Target, a DUF7513 domain-containing protein from Halobacteria: MSLLEQLTAGLRFRTTKPTYDAGDELTAFVTGANGSTLLVRVGDSVIELPDEDPSLVDGTVRFEVESFDKSTHRGRGKLLEVVEEPE

Starting nanobody, numbered sequentially along the chain: QWQLVESGGGLVQAGGSLRLSCTASGFTVSKYASGWYRQTAGNEREWVAFIYRNGLTDYADSVKGRFTISRDNAKNTVYLQMNSLKPEDTAVYYCATDYFEGNDLVTYWGQGTPVTVSS

All structures and binding effects described here were computed, not measured.

## Design 1: position 102

The swap Gly102→Leu in CDR3 left the ranking about the same, so the starting nanobody remained the template, the best design so far. Gly102 had only grazed target Asn34 and Leu39, and leucine found no lasting contact. Binder Arg53 gained packing against target Asp58, while binder Phe100 lost contact with target Val46 and binder Asn103 lost its backbone hydrogen bond to target Arg74.

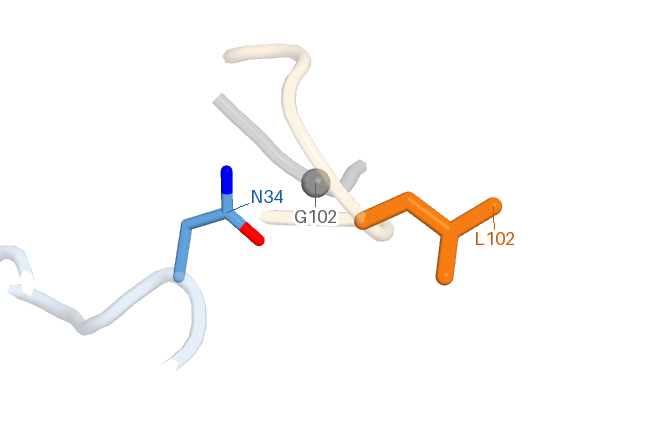
Gly102→Leu beside target Asn34, with the old residue in gray, the new in orange and the target in blue. In every panel, a dashed line is a polar contact in that particular model; the text follows the consensus of the predictions, so the two can differ.

## Design 2: positions 53 and 103

Together, Arg53→Ser in CDR2 and Asn103→Ser in CDR3 made no appreciable predicted difference and were not kept. In the template, Arg53 formed a salt bridge with target Asp58, and Asn103 packed against and hydrogen-bonded to target Asn34. The variant could not be placed reliably on the target, leaving the tolerance for two shorter side chains unexplained.

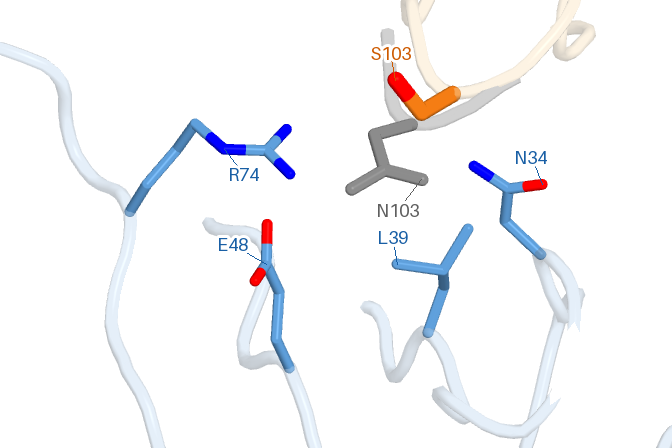
Asn103→Ser, overlaid on the template's pose, with target Asn34, Leu39, Glu48 and Arg74.

## Design 3: position 52

With Tyr52→Trp in CDR2, the design ranked about level with the template, which was retained. Tryptophan preserved the packing against target Phe29, Thr31 and Arg41 but lost tyrosine's hydrogen bond to the Arg41 backbone. The bond from binder Tyr37 to target Asp44 also disappeared. Aromatic packing may therefore have mattered more here than the hydroxyl.

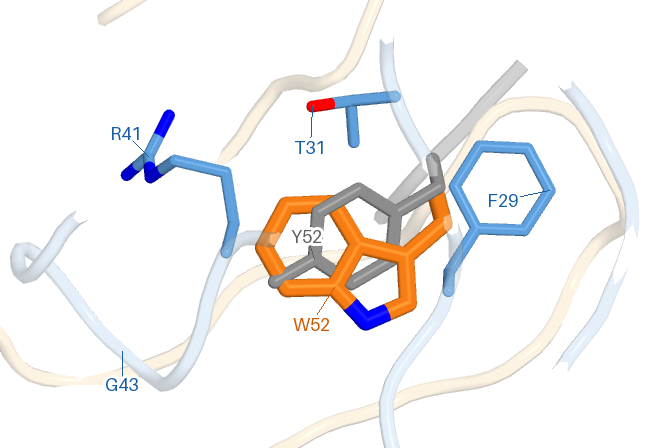
Tyr52→Trp among target Phe29, Thr31, Arg41 and Gly43.

## Design 4: positions 52, 56 and 58

The CDR2 swaps Tyr52→Leu, Leu56→Lys and Asp58→Phe produced a poorer predicted binder and were dropped. Tyr52 and Leu56 had both rested on target Phe29, while binder Asp58 had brushed target Gly43. Losing the aromatic ring at 52 was a plausible cause, but with three swaps and an uncertain pose, none could be singled out.

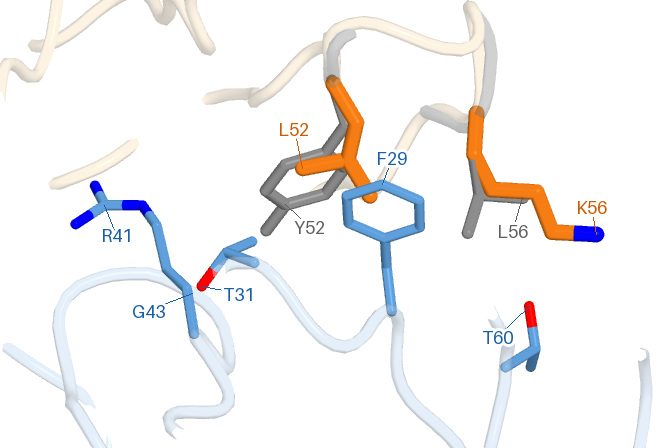
Tyr52→Leu and Leu56→Lys, overlaid on the template's pose, with target Phe29, Thr31, Arg41, Gly43 and Thr60.

## Design 5: position 54

Asn54→Val in CDR2 was predicted to be roughly neutral and was not adopted. Asparagine had packed against target Phe29. A hydrophobic replacement might have suited that ring, but no advantage emerged, and valine's contacts could not be established.

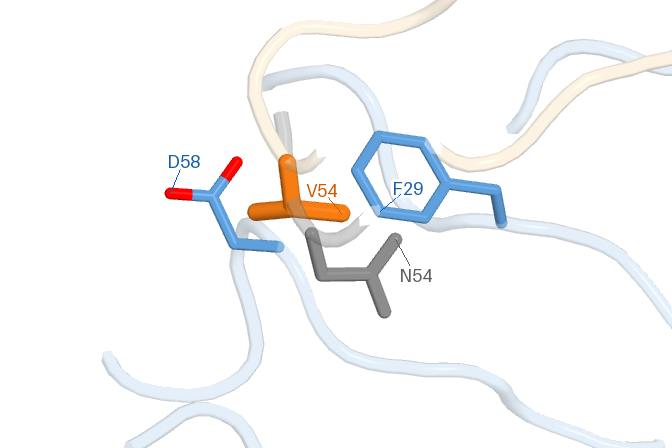
Asn54→Val near target Phe29 and Asp58.

## Design 6: positions 54 and 103

Combining Asn54→Leu with Asn103→Asp was predicted to destabilize the complex, and the template stood. The asparagines had contacted target Phe29 and Asn34, respectively. Without a dependable model of the variant, the added bulk at 54 could not be separated from the new negative charge at 103.

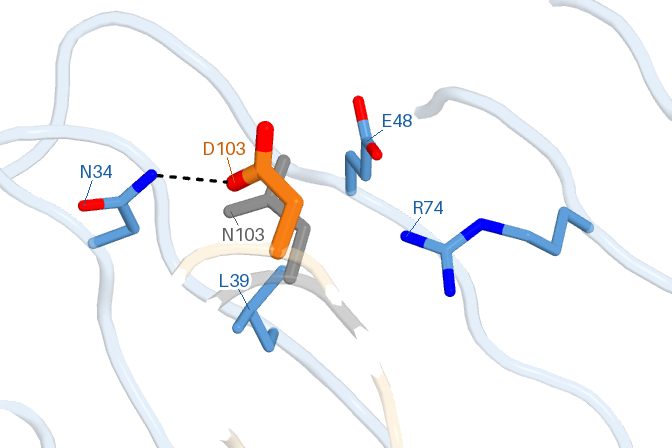
Asn103→Asp with target Asn34, Leu39, Glu48 and Arg74.

## Design 7: position 56

The design carrying Leu56→Thr in CDR2 ranked higher and became the template. Leucine had packed against target Phe29, whereas threonine scarcely reached it. A smaller, more polar residue may have suited this spot, although the contacts alone did not explain the gain.

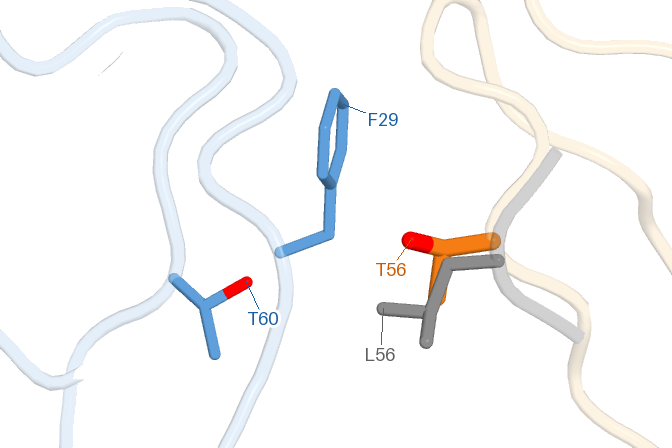
Leu56→Thr beside target Phe29 and Thr60.

## Design 8: position 53

Arg53→Asn caused a large predicted loss and was rejected. No reliable pose emerged, but neutral asparagine could not have reproduced arginine's salt bridge to target Asp58. That was at most a partial explanation, since serine had been tolerated here alongside Asn103→Ser on the earlier template.

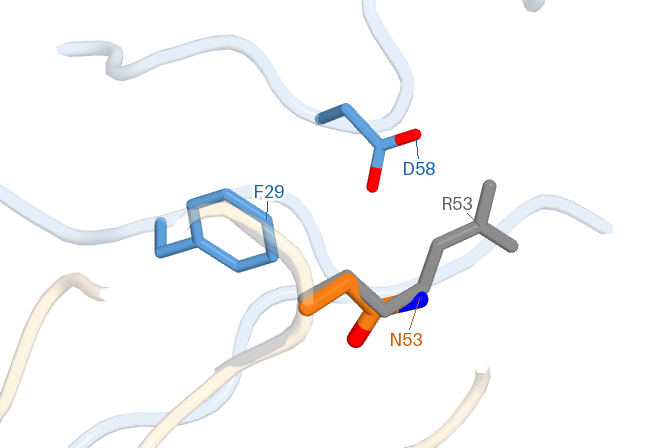
Arg53→Asn, overlaid on the template's pose, with target Phe29 and Asp58.

## Design 9: position 53

With Arg53→His, the design ranked far lower, so arginine stayed. Histidine, shorter and mostly uncharged, was probably a poor partner for target Asp58 in this template, though its placement remained uncertain.

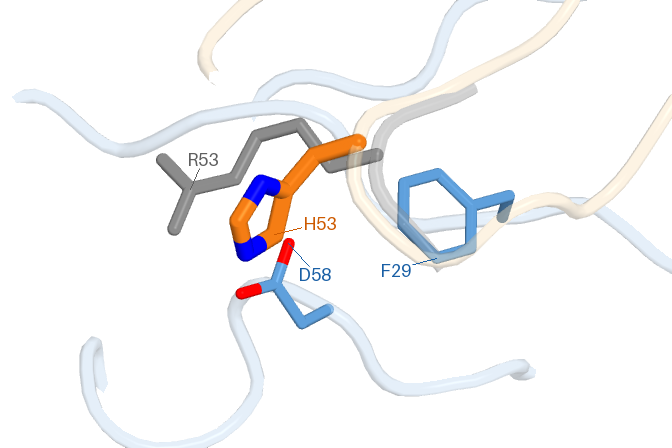
Arg53→His near target Phe29 and Asp58.

## Design 10: positions 100 and 105

The CDR3 pair Phe100→Met and Leu105→Val gave a predicted loss and was set aside. Phe100 had covered target Thr31, Leu39 and Val46, and Leu105 had also leaned on Val46. A flexible chain and a shorter branch may have covered this largely hydrophobic patch less well, but the new contacts were unresolved and neither swap was tested alone.

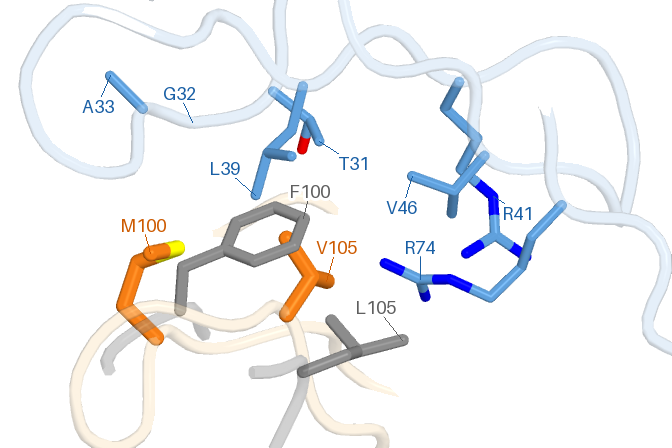
Phe100→Met and Leu105→Val with target residues including Thr31, Leu39, Arg41 and Val46.

## Design 11: position 107

Thr107→Arg in CDR3 was predicted to stabilize the complex and was carried forward. Threonine had made no persistent contact, whereas the long, cationic arginine formed a salt bridge with target Asp44, apparently outweighing its proximity to the like charge of target Arg41. That target arginine also gained packing from binder Phe100 and lost a hydrogen bond with binder Tyr37.

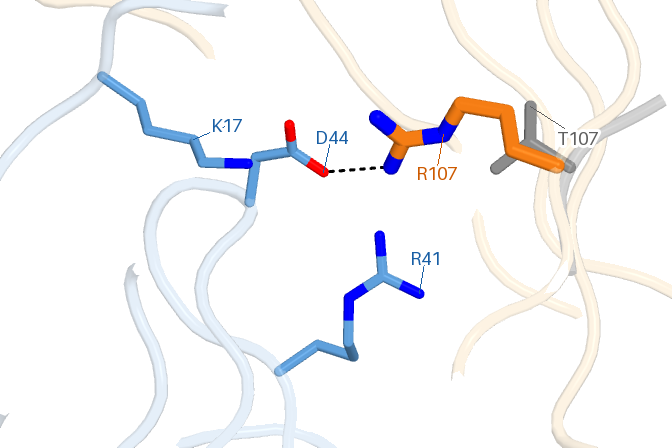
Thr107→Arg with target Lys17, Arg41 and Asp44.

## Design 12: position 52

Tyr52→Arg yielded a far poorer predicted binder and was discarded. Tyrosine had lain against target Phe29, Thr31 and Arg41. Although the variant could not be positioned with confidence, removing the ring and bringing positive charge toward target Arg41 were both likely penalties, consistent with the earlier tolerance of tryptophan.

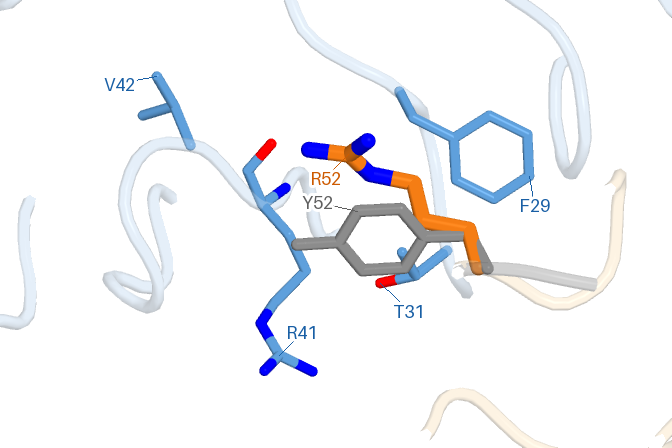
Tyr52→Arg, overlaid on the template's pose, with target Phe29, Thr31, Arg41 and Val42.

## Design 13: positions 33 and 103

Ala33→Asp in CDR1 and Asn103→Ser in CDR3 brought a predicted gain, and both entered the template. Alanine had hardly touched target Arg41; aspartate packed against it, formed a salt bridge with it and hydrogen-bonded to target Thr31. Ser103 kept the hydrogen bonds to target Asn34 and Arg74 but not the packing against Asn34.

Nearby, binder Arg53 gained contacts with target Phe29 and the Thr31 backbone. Binder Tyr52 exchanged packing on target Thr31 for a bond to the target Gly43 backbone, and binder Phe100 lost contact with target Arg41. The new charge pair offered a plausible explanation, but neither swap was isolated.

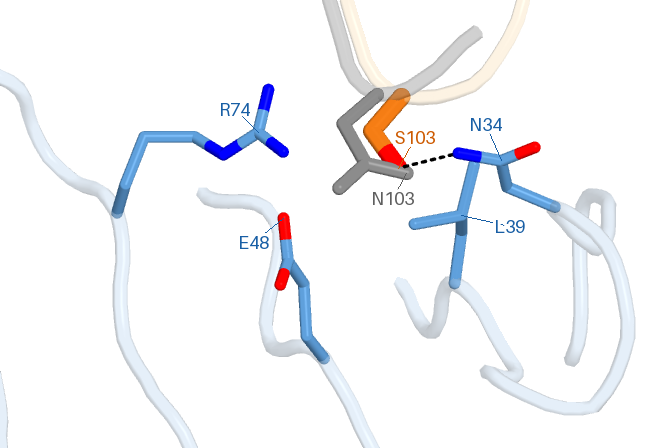
Asn103→Ser among target Asn34, Leu39, Glu48 and Arg74.

## Design 14: positions 29, 98 and 99

With Val29→Phe in CDR1 and Asp98→Glu and Tyr99→Trp in CDR3, the design ranked higher and replaced the template. Binder positions 29 and 99 had no stable target contact before or after. The longer Glu98 retained the salt bridge to target Arg41 and added packing against it, while approaching the like charge of target Asp44.

The pose shifted: binder Tyr37 and Tyr52 regained hydrogen bonds to target Arg41, and Tyr52 again packed against target Thr31, but binder Asp33 lost its salt bridge and hydrogen bond. The gain could not be assigned to any one swap.

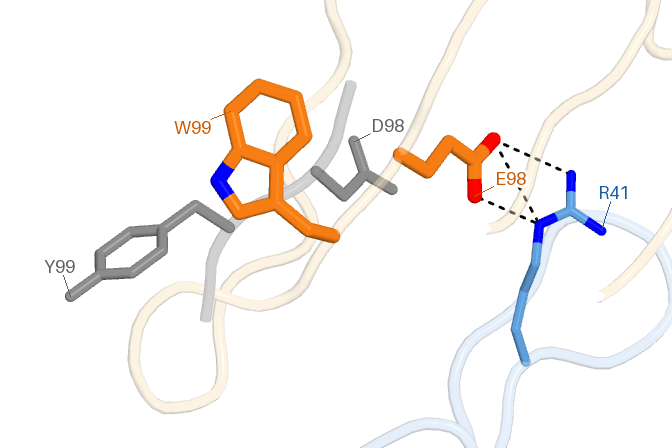
Asp98→Glu and Tyr99→Trp with target Arg41.

## Design 15: positions 33, 50 and 53

Asp33→Asn, Phe50→Gly and Arg53→Tyr were together predicted to destabilize the complex greatly, and none was kept. Position 33 stayed in marginal contact. In CDR2, glycine removed the packing of Phe50 against target Arg41, while Tyr53 replaced the salt bridge to target Asp58 with packing and a hydrogen bond, and lost the bond to the target Thr31 backbone.

In the binder framework, Tyr37 lost its bond to target Asp44 and Trp47 its contact with target Pro18. New contacts from binder Glu44 and Leu105 to target Lys17 and Arg41, respectively, apparently did not compensate for the combined losses.

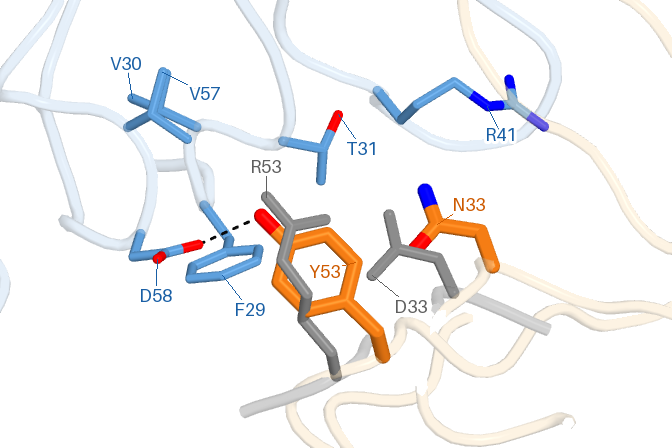
Arg53→Tyr and Asp33→Asn with target residues including Phe29, Thr31, Arg41 and Asp58.

## Design 16: positions 33, 56 and 107

Asp33→Ala, Thr56→Leu and Arg107→Asp led to a large predicted loss, leaving the template unchanged. The first two restored starting residues at lightly contacting positions, one undoing the favorable swap of design 7. The third put an acid where arginine had paired with target Asp44. Repulsion may have contributed, but no trustworthy pose was available to support this.

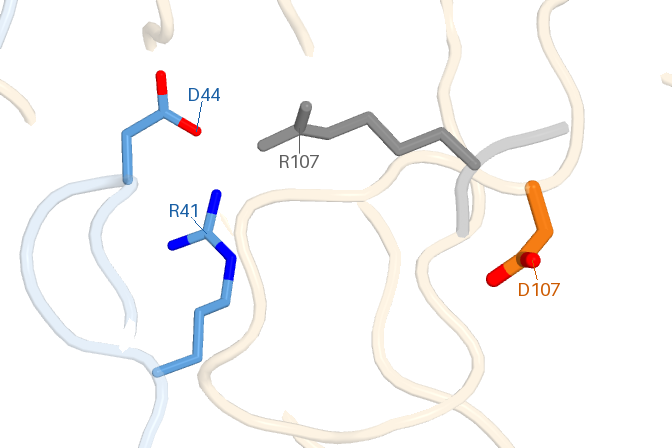
Arg107→Asp, overlaid on the template's pose, with target Arg41 and Asp44.

## What the predictions favored

Design 14 was the best overall and ranked far higher than the start, with a confidently modeled interface. It carried Val29→Phe, Ala33→Asp, Leu56→Thr, Asp98→Glu, Tyr99→Trp, Asn103→Ser and Thr107→Arg.

Final sequence: QWQLVESGGGLVQAGGSLRLSCTASGFTFSKYDSGWYRQTAGNEREWVAFIYRNGTTDYADSVKGRFTISRDNAKNTVYLQMNSLKPEDTAVYYCATEWFEGSDLVRYWGQGTPVTVSS

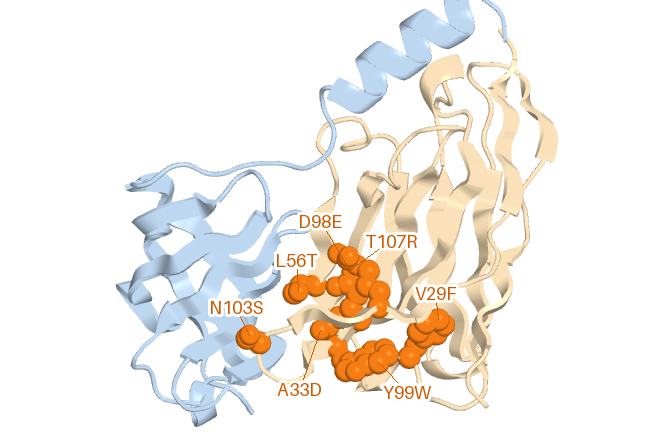
The final complex, with the target in pale blue, the binder in pale orange and side chains differing from the start as orange spheres.

The predictions favored aromatic packing across the target's strands, supported by complementary charges. Binder Phe50 and Tyr52 lay against target Arg41, with Tyr52 also covering target Phe29 and Thr31. Hydrophobic binder Phe100 and Leu105 covered the patch around target Leu39 and Val46, and framework Tyr37 and Trp47 engaged the target loop containing Asp44. Salt bridges joined an acid at binder 98 to target Arg41, and arginines at binder 53 and 107 to target Asp58 and Asp44, respectively. On the binder, threonine was preferred to leucine at 56, and serine sufficed at 103, where the backbone bonded to target Arg74.

Extra hydrophobicity at binder 54 or 102 offered no predicted benefit. The clearest swaps to avoid were arginine at 52 and asparagine or histidine at 53. Removing the rings at 50 or 100 and placing an acid at 107 were also disfavored, though only in combination with other swaps.